The target was the antibiotic biosynthesis monooxygenase of a Peptococcaceae bacterium.

Target sequence: MVKLMVKVVIKQEGIEFFKNEFKNFIDETRKENGCISFQLFQDADNPKVFFVSEEWASQEHLENHQKSKHFLKMQEIEKDIRENLEIHRLTLVK

Starting antibody Fv, numbered sequentially along each chain: VH: QVQLVQSGAEVKKPGASVKVSCKASGYEGYVLSDSWVRQAPGQGIEWMGWISFQIGDTNYAQKVQGRVTMTTDRSTSTAYMDLRSLRSDDTAVYYCARLVFDPSESDEGDPLKFVWGQGTTVTVSS VL: DVVMTQSPLSLPVTLGQPASISCRSSQSLIYYFVNNQLNWFQQRPGQSPRRLIYKSANRDSGVPDRFSGSGSGTDFTLKISRVEAEDVGFYYCMQDLTDSRTFGGGTKVEIK

This is the structural model for those sequences.
Amino acid sequence: MVKLMVKVVIKQEGIEFFKNEFKNFIDETRKENGCISFQLFQDADNPKVFFVSEEWASQEHLENHQKSKHFLKMQEIEKDIRENLEIHRLTLVK
Amino acid sequence: QVQLVQSGAEVKKPGASVKVSCKASGYEGYVLSDSWVRQAPGQGIEWMGWISFQIGDTNYAQKVQGRVTMTTDRSTSTAYMDLRSLRSDDTAVYYCARLVFDPSESDEGDPLKFVWGQGTTVTVSS
Amino acid sequence: DVVMTQSPLSLPVTLGQPASISCRSSQSLIYYFVNNQLNWFQQRPGQSPRRLIYKSANRDSGVPDRFSGSGSGTDFTLKISRVEAEDVGFYYCMQDLTDSRTFGGGTKVEIK
Repeated sequence: MVKLMVKVVIKQEGIEFFKNEFKNFIDETRKENGCISFQLFQDADNPKVFFVSEEWASQEHLENHQKSKHFLKMQEIEKDIRENLEIHRLTLVK
Repeated sequence: QVQLVQSGAEVKKPGASVKVSCKASGYEGYVLSDSWVRQAPGQGIEWMGWISFQIGDTNYAQKVQGRVTMTTDRSTSTAYMDLRSLRSDDTAVYYCARLVFDPSESDEGDPLKFVWGQGTTVTVSS
Repeated sequence: DVVMTQSPLSLPVTLGQPASISCRSSQSLIYYFVNNQLNWFQQRPGQSPRRLIYKSANRDSGVPDRFSGSGSGTDFTLKISRVEAEDVGFYYCMQDLTDSRTFGGGTKVEIK
């Protein structure tokens, strides 16, 4: 099982575009084999800051996700409008 | 297949400006960005910058920062590159490269495709 | 900006022999831990470039299997297993990890 937490900071002018495109990305991602959970959160105090919580059944499922058409599209959209990206692989601590 | 058609060749004097256009012929799917590159005679490709079709944001290479402006007209599927204060070392073939998402092309490859224009020769001579 | 350095700048090859082109980036191109944001382009004489390889090792549609990409992080290689006459031209690596999408200086492949 692979757990990711992704922090992305979006340019002010791209926030609404990002949210709209990401909703479609979520819908497609949740259809994938091995997608256990996939959610987008916006920071309650800073509207430019978003968190993506992801859980995949295996590393192979995550790698297949990264080859999907919807991932490739969203990755390119993010490159155009993001200011910062952090990706954290997590292990559970009680 | 969509094609990108660029404006015709230009001959300019030092200090002038040039505006190159890049227009799609036909349906191109979901357009993400347009990049501009140039190639001086006998040299490799030099990236000049890009513009987002969706939000109009730009990023320019340091070598041309301050002399270049990139714009788009989404209603005509046209991108423009305006290079000012021309110098003799700006002599090159200028290409547009448009990044599109076309899932109908996905059977064997990346649905993200670079579509290239034919090139526009700009000659800067005194 | 991420700097992309190619070698060699000129690569004369004998027809039917292998060719190898190196590309080094000034920073790691890894995205999501294993996903290298490195592309290879071919430009035949008098033509616009075309993509050969994306994500360091994946052949684009219609690209012959004699072309292969390898490498990770900062060091990447394009190989042609048996050079054919149609392979003459310039080859470029390009990174698309950052929004600056920068190219290497190019490698001229020619038949000797």

Every structure and effect on binding described here came from a prediction model, so each is a plausible estimate and none is a measurement.

## Trial 1: Heavy-chain 57 and light-chain 33

With heavy-chain D57→E / light-chain F33→Y, predicted binding was essentially unchanged, and the starting design remained the reference. In CDR-H2, D57 had formed a salt bridge with target K11 while lying near the like-charged target E13. The longer glutamate lost the bridge and rested against E13, still carrying a negative charge. In CDR-L1, tyrosine kept the phenylalanine's packing against target I87 and R89 but lost target L4. Heavy-chain Y30 also gave up its hydrogen bond to target E21. Both substitutions preserved the character of the side chain, which may explain why the pair was tolerated.

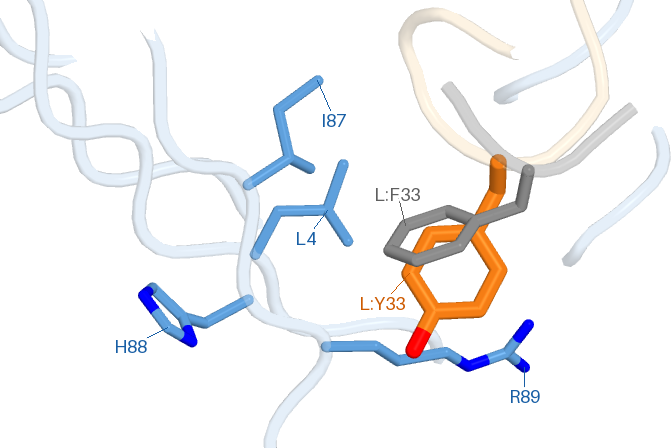
Light-chain F33→Y beside target L4, I87, H88 and R89, with the old side chain in gray, the new one in orange and target residues in blue. Only one of the repeated predictions is pictured each time, with dashes for its possible hydrogen bonds; the text goes by what most predictions agree on, which may be fewer bonds.

## Trial 2: Light-chain 96

Light-chain D96→P made the design less likely to bind, by the model, and was dropped. This CDR-L3 aspartate had held target K79 through a salt bridge and a backbone hydrogen bond, despite sitting near the acidic target E76. The proline variant gave no reliable pose, so its contacts could not be read. Proline has no charge and restricts the backbone, so it may have removed the pairing with K79 and distorted the loop as well.

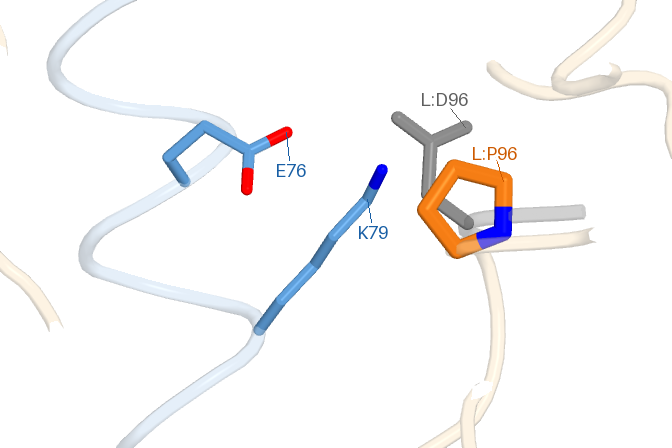
Light-chain D96→P with target E76 and K79.

## Trial 3: Light-chain 33

The design with light-chain F33→R ranked lower and was set aside. Phenylalanine had lain against L4, I87 and R89 on the target's strands, whereas with arginine the model could not place the binder with confidence. A positive charge would plausibly be unwelcome beside hydrophobic side chains and another arginine. That reading also fitted the earlier tolerance of tyrosine, which kept an uncharged ring.

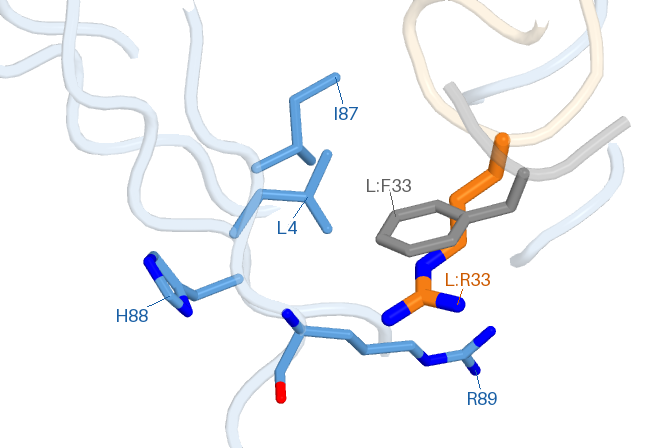
Light-chain F33→R with target L4, I87, H88 and R89.

## Trial 4: Heavy-chain 112

Heavy-chain L112→R left predicted affinity about where it was, so leucine stayed. Both side chains packed from CDR-H3 against target L72 and E76. Arginine added a salt bridge to E76 but also brought its charge close to target K79. Elsewhere, heavy-chain S52 met target D80, and light-chain K55 bonded to the backbone of target Q66. The attraction and repulsion may have cancelled, a common risk where acidic and basic residues share one face of a helix.

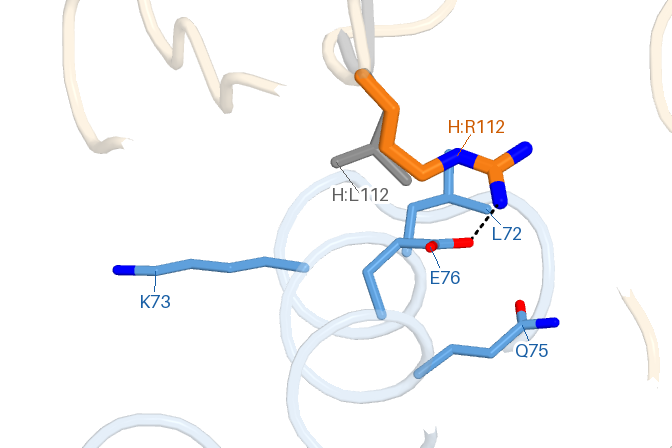
Heavy-chain L112→R with target L72, K73, Q75 and E76.

## Trial 5: Heavy-chain 32

After heavy-chain L32→G, the design ranked level with the reference, which was retained. The CDR-H1 leucine had covered target E76 and I77, while glycine only grazed target D80. Nearby, heavy-chain Y30 left target E21 and K73 for I77, and heavy-chain I55 traded target F17 for E13. Losing the whole side chain cost nothing evident, perhaps because Y30 took over some of the exposed surface.

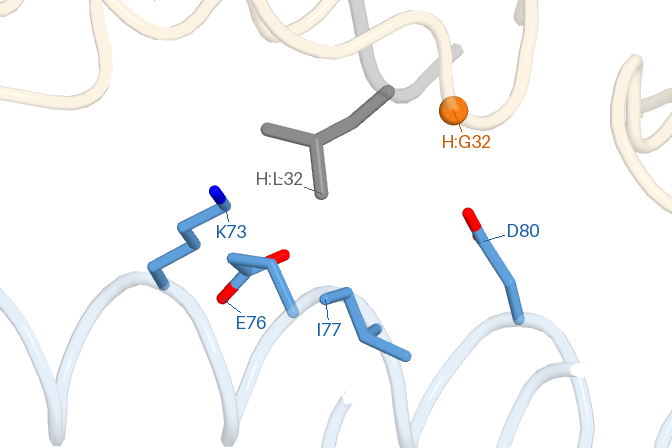
Heavy-chain L32→G with target K73, E76, I77 and D80.

## Trial 6: Heavy-chain 106

Heavy-chain S106→N made no appreciable difference to predicted binding and was not kept. Neither serine nor asparagine made a lasting contact with the target from this part of CDR-H3. Light-chain Y31 lost its packing against target F71, with no apparent penalty. Exchanging small polar residues away from the contact surface probably offered little to gain or lose.

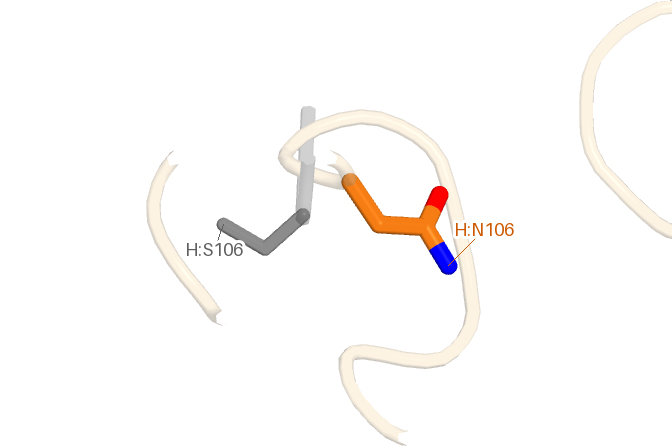
Heavy-chain S106→N, with the old binder laid onto the new pose and no target residue near enough to draw.

## Trial 7: Heavy-chain 32 and light-chain 37

Heavy-chain L32→I / light-chain Q37→E raised predicted affinity, and this design became the reference. Isoleucine stayed against target E76 but no longer reached target I77. In CDR-L1, glutamine had hydrogen-bonded to target Q75 and K79. Glutamate kept the Q75 bond and formed a salt bridge with K79, although it also placed a negative charge near E76. Heavy-chain I55 gained contact with target E13, and light-chain R101 lost its bridge to E76. The charge pairing with K79 was an appealing explanation, but neither substitution was tested alone, so the gain belonged to the pair.

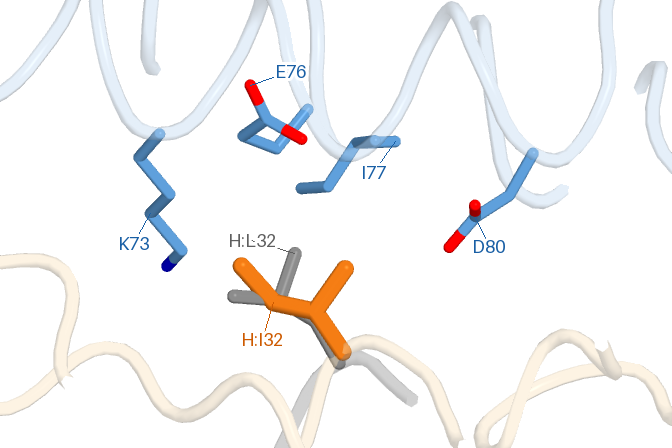
Heavy-chain L32→I with target K73, E76, I77 and D80.

## Trial 8: Heavy-chain 32 and light-chain 31

Predicted binding was weaker with heavy-chain I32→Y / light-chain Y31→W, and neither was carried forward. Where isoleucine had touched only target E76, tyrosine also packed against target K73 and I77 and hydrogen-bonded to the K73 backbone. Tryptophan in CDR-L1 retained contact with target F71, Q75 and L85 and added target R82. Light-chain R101 regained its bridge to E76, while light-chain K55 lost its hydrogen bond to Q75. These mostly richer contacts did not explain the decline. Either larger ring could have introduced strain, but the trial could not separate them.

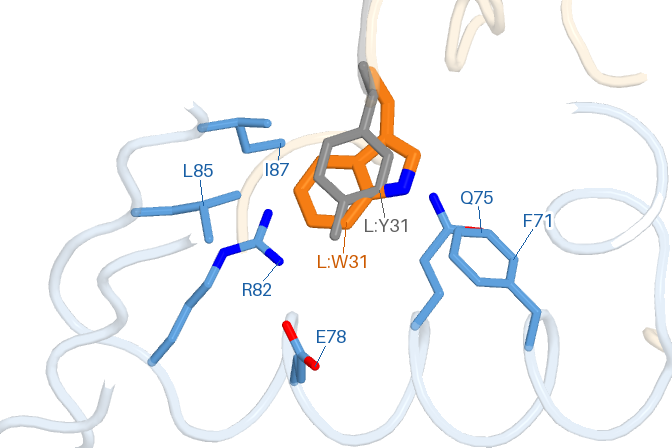
Light-chain Y31→W with target F71, Q75, E78, R82, L85 and I87.

## Trial 9: Heavy-chain 101

With heavy-chain F101→Y, the design was about as likely to bind, by the model, and the reference stood. Either ring lay against target K69 and K73 from CDR-H3. Lysine's long hydrocarbon stem makes a good surface for an aromatic ring. The added hydroxyl found no hydrogen-bond partner on the target, which suggested that the ring itself supplied the useful contact.

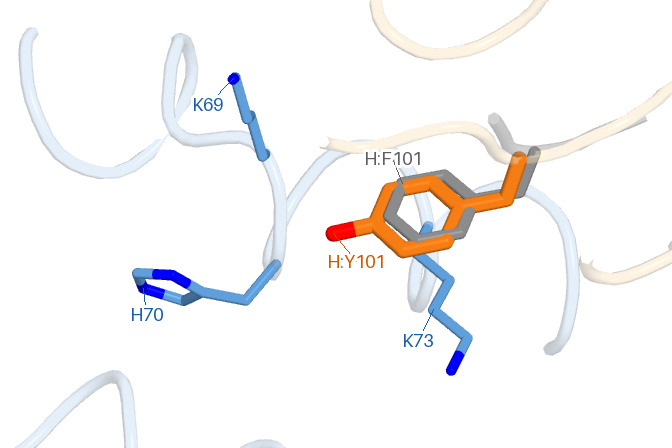
Heavy-chain F101→Y with target K69, H70 and K73.

## Trial 10: Light-chain 99

Light-chain D99→S was predicted neither to stabilize nor to destabilize the complex, and aspartate was retained. From CDR-L3, it had only brushed target K79 and R82, and serine just brushed K79. Light-chain L97 lost its backbone hydrogen bond to R82, and light-chain R101 lost its salt bridge to target D80. The aspartate's charge seemed to contribute little in this pose, even with basic target residues nearby.

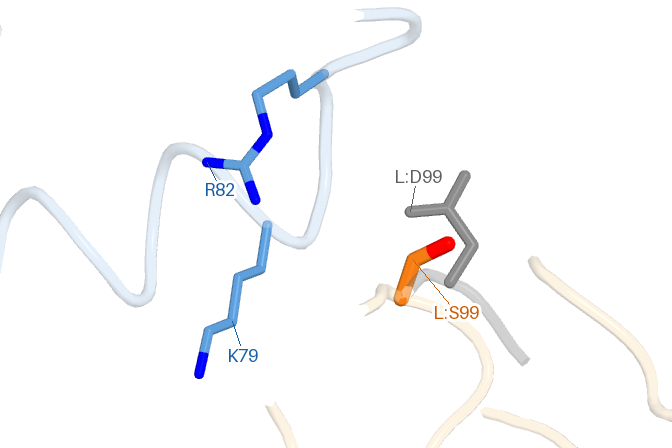
Light-chain D99→S with target K79 and R82.

## Trial 11: Heavy-chain 30

Predicted affinity was lower with heavy-chain Y30→H, so the substitution was discarded. The CDR-H1 tyrosine had packed against target K73, which histidine scarcely reached. Heavy-chain L112 picked up K73, light-chain V34 met target L62, and light-chain N35 bonded to the backbone of target Q66, while light-chain L97 lost its bond to target R82. The smaller, more polar ring probably covered this part of the helix less well, and the new contacts apparently did not compensate.

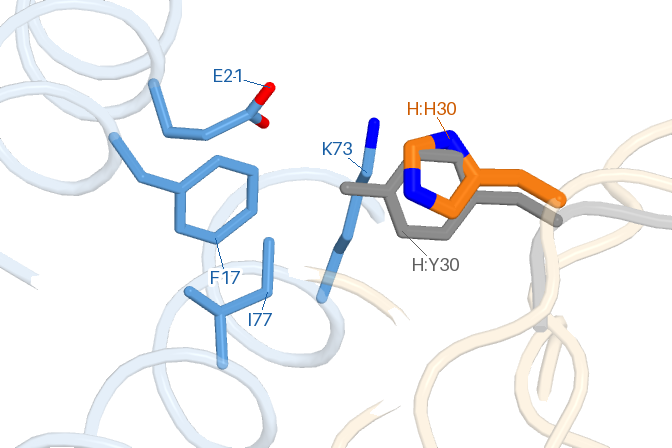
Heavy-chain Y30→H with target F17, E21, K73 and I77.

## Trial 12: Heavy-chain 52

Heavy-chain S52→K was predicted to destabilize the complex and was not adopted. The CDR-H2 serine had rested against target D80. Lysine packed against D80 and target I81 and hydrogen-bonded to the D80 backbone, but it formed no salt bridge and came close to the positive target K11. Heavy-chain D57 lost its packing against K11, and heavy-chain I55 left target E13. In the light chain, Y31 gained a hydrogen bond to target E78, and R101 a bridge to target E76. A long cation near K11 may have cost more than these additions returned.

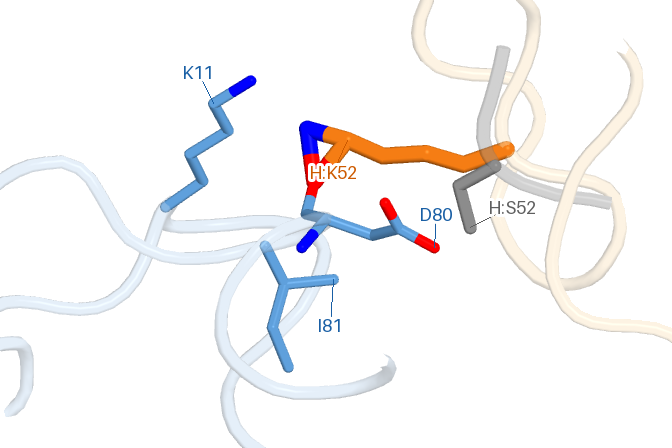
Heavy-chain S52→K with target K11, D80 and I81.

## Trial 13: Heavy-chain 33

The design carrying heavy-chain S33→R ranked higher and took over as the reference. Serine in CDR-H1 had hardly reached target D80. Arginine packed against it, formed salt bridges with both D80 and target E76, and hydrogen-bonded to the E76 backbone. Light-chain L97 lost its backbone bond to target R82. E76 and D80 lay about one helical turn apart, a spacing that a broad guanidinium group can span. Unlike the cations tried at heavy-chain 112 and 52, this one met no nearby like charge on the target, which probably helped.

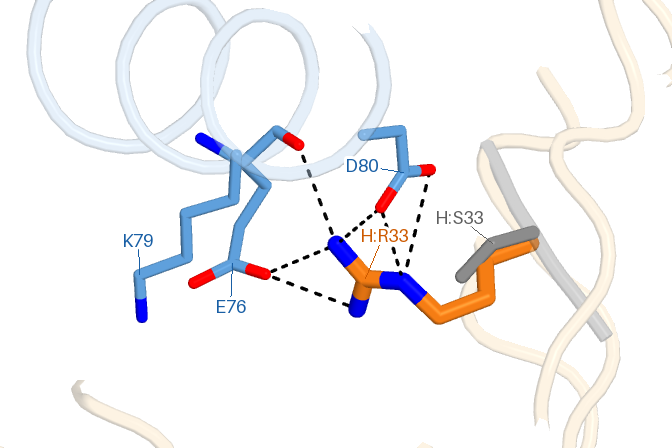
Heavy-chain S33→R with target E76, K79 and D80.

## Trial 14: Light-chain 37 and 55

Light-chain E37→N / K55→Q left predicted binding much the same, and the reference was kept. Asparagine replaced the salt bridge to target K79 with a hydrogen bond and lost the bond to target Q75, but it also removed a negative charge near target E76. In CDR-L2, glutamine gave up the lysine's hydrogen bond to Q75 while relieving its repulsion with K79. Light-chain Y31 shifted from target F71 to R82, heavy-chain D57 lost packing against target K11, and heavy-chain S104 lost a backbone bond to target K69. Removing attractions and repulsions together may have balanced out, and the salt bridge from light-chain 37 appeared dispensable in this combination.

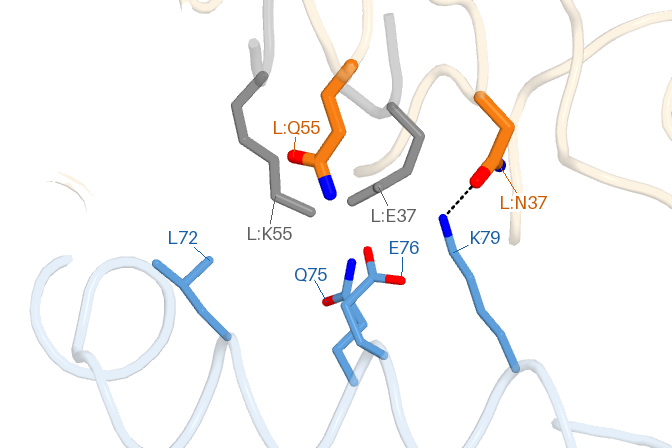
Light-chain E37→N / K55→Q with target L72, Q75, E76 and K79.

## Trial 15: Heavy-chain 52

Heavy-chain S52→N strengthened predicted binding, giving a new reference. Asparagine kept the serine's packing against target D80 and added a hydrogen bond to it. Heavy-chain I55 lost contact with target I81, heavy-chain D57 lost packing against target K11, and light-chain Y31 moved from target F71 to R82. A compact, neutral donor seemed to suit this site, reaching D80 without bringing a positive charge toward K11 as lysine had.

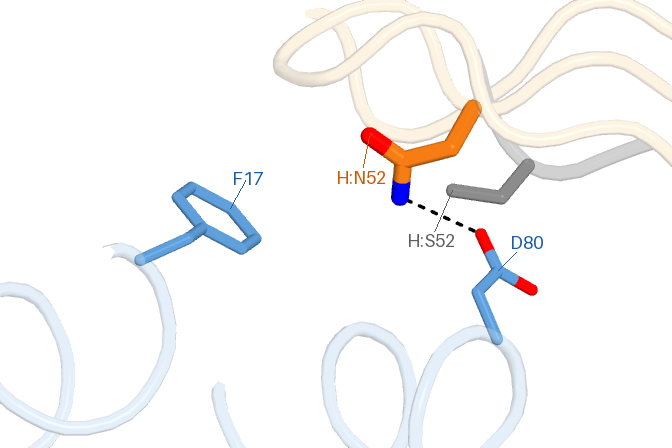
Heavy-chain S52→N with target F17 and D80.

## Trial 16: Light-chain 32

With light-chain Y32→G, the ranking held steady, and tyrosine stayed in the reference. Its ring had packed from CDR-L1 against target L85 and I87, whereas glycine made only glancing contact with I87. The adjacent light-chain F33 gained contacts with target L4 and L62. As with glycine at heavy-chain 32, a neighboring aromatic residue may have made up for the missing side chain.

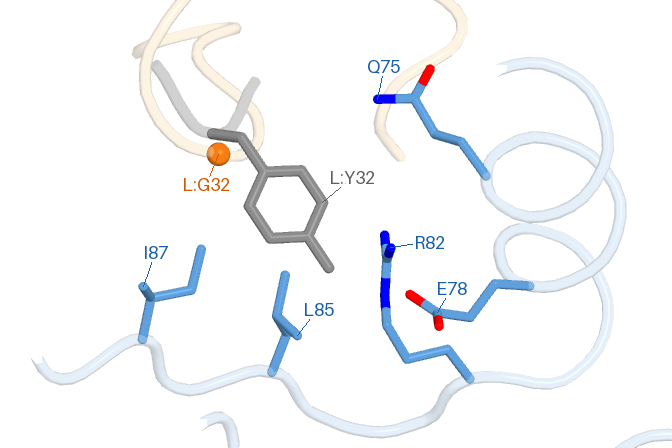
Light-chain Y32→G with target Q75, E78, R82, L85 and I87.

## Trial 17: Heavy-chain 57

Heavy-chain D57→I was predicted to stabilize the complex and was carried forward. Aspartate had paired with target K11 while sitting close to the negative target E13. Isoleucine surrendered the salt bridge, removed the repulsion and packed against E13. Glutamate had also packed there in the first trial, but it kept the negative charge, and that double substitution brought no gain. Together these results suggested that an uncharged contact with E13 was worth more than the bridge to K11.

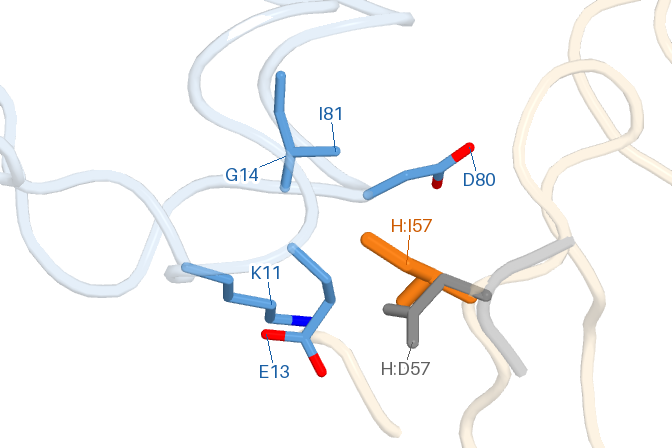
Heavy-chain D57→I with target K11, E13, G14, D80 and I81.

## The resulting design

The best design combined heavy-chain L32→I / S33→R / S52→N / D57→I with light-chain Q37→E. It ranked far higher than the starting design, and its interface was predicted with confidence.

Final sequence: VH: QVQLVQSGAEVKKPGASVKVSCKASGYEGYVIRDSWVRQAPGQGIEWMGWINFQIGITNYAQKVQGRVTMTTDRSTSTAYMDLRSLRSDDTAVYYCARLVFDPSESDEGDPLKFVWGQGTTVTVSS VL: DVVMTQSPLSLPVTLGQPASISCRSSQSLIYYFVNNELNWFQQRPGQSPRRLIYKSANRDSGVPDRFSGSGSGTDFTLKISRVEAEDVGFYYCMQDLTDSRTFGGGTKVEIK

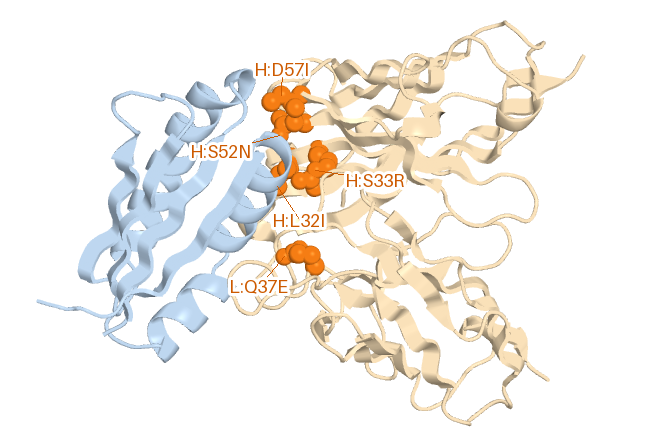
The whole final complex, with the target in pale blue, the binder in pale orange and the side chains that differ from the start as orange spheres.

## What the predictions favored

The interface centered on the target's helical stretch from K69 to D80. Its acidic pair, E76 and D80, favored arginine at heavy-chain 33 and a neutral hydrogen-bond donor at heavy-chain 52, supported by packing from heavy-chain I32, W50, L99 and L112 and a salt bridge from light-chain R101. Target K79 paired with light-chain D96 and E37, although a neutral amide at 37 was tolerated when light-chain K55 was also neutralized.

Around this charged center, the predictions favored rings and hydrophobic side chains. Target K73 suited tyrosine at heavy-chain 30 and either phenylalanine or tyrosine at heavy-chain 101. The strand surface around target L4 and I87 suited an uncharged aromatic at light-chain 33, and target E13 suited isoleucine at heavy-chain 57.

The model disfavored proline at light-chain 96, arginine at light-chain 33, histidine at heavy-chain 30, lysine at heavy-chain 52, and the joint enlargement of heavy-chain 32 and light-chain 31. More contact alone did not ensure stronger predicted binding. On this mixed acidic and basic surface, a new charge fared best where it could reach an opposite charge while staying clear of its own kind.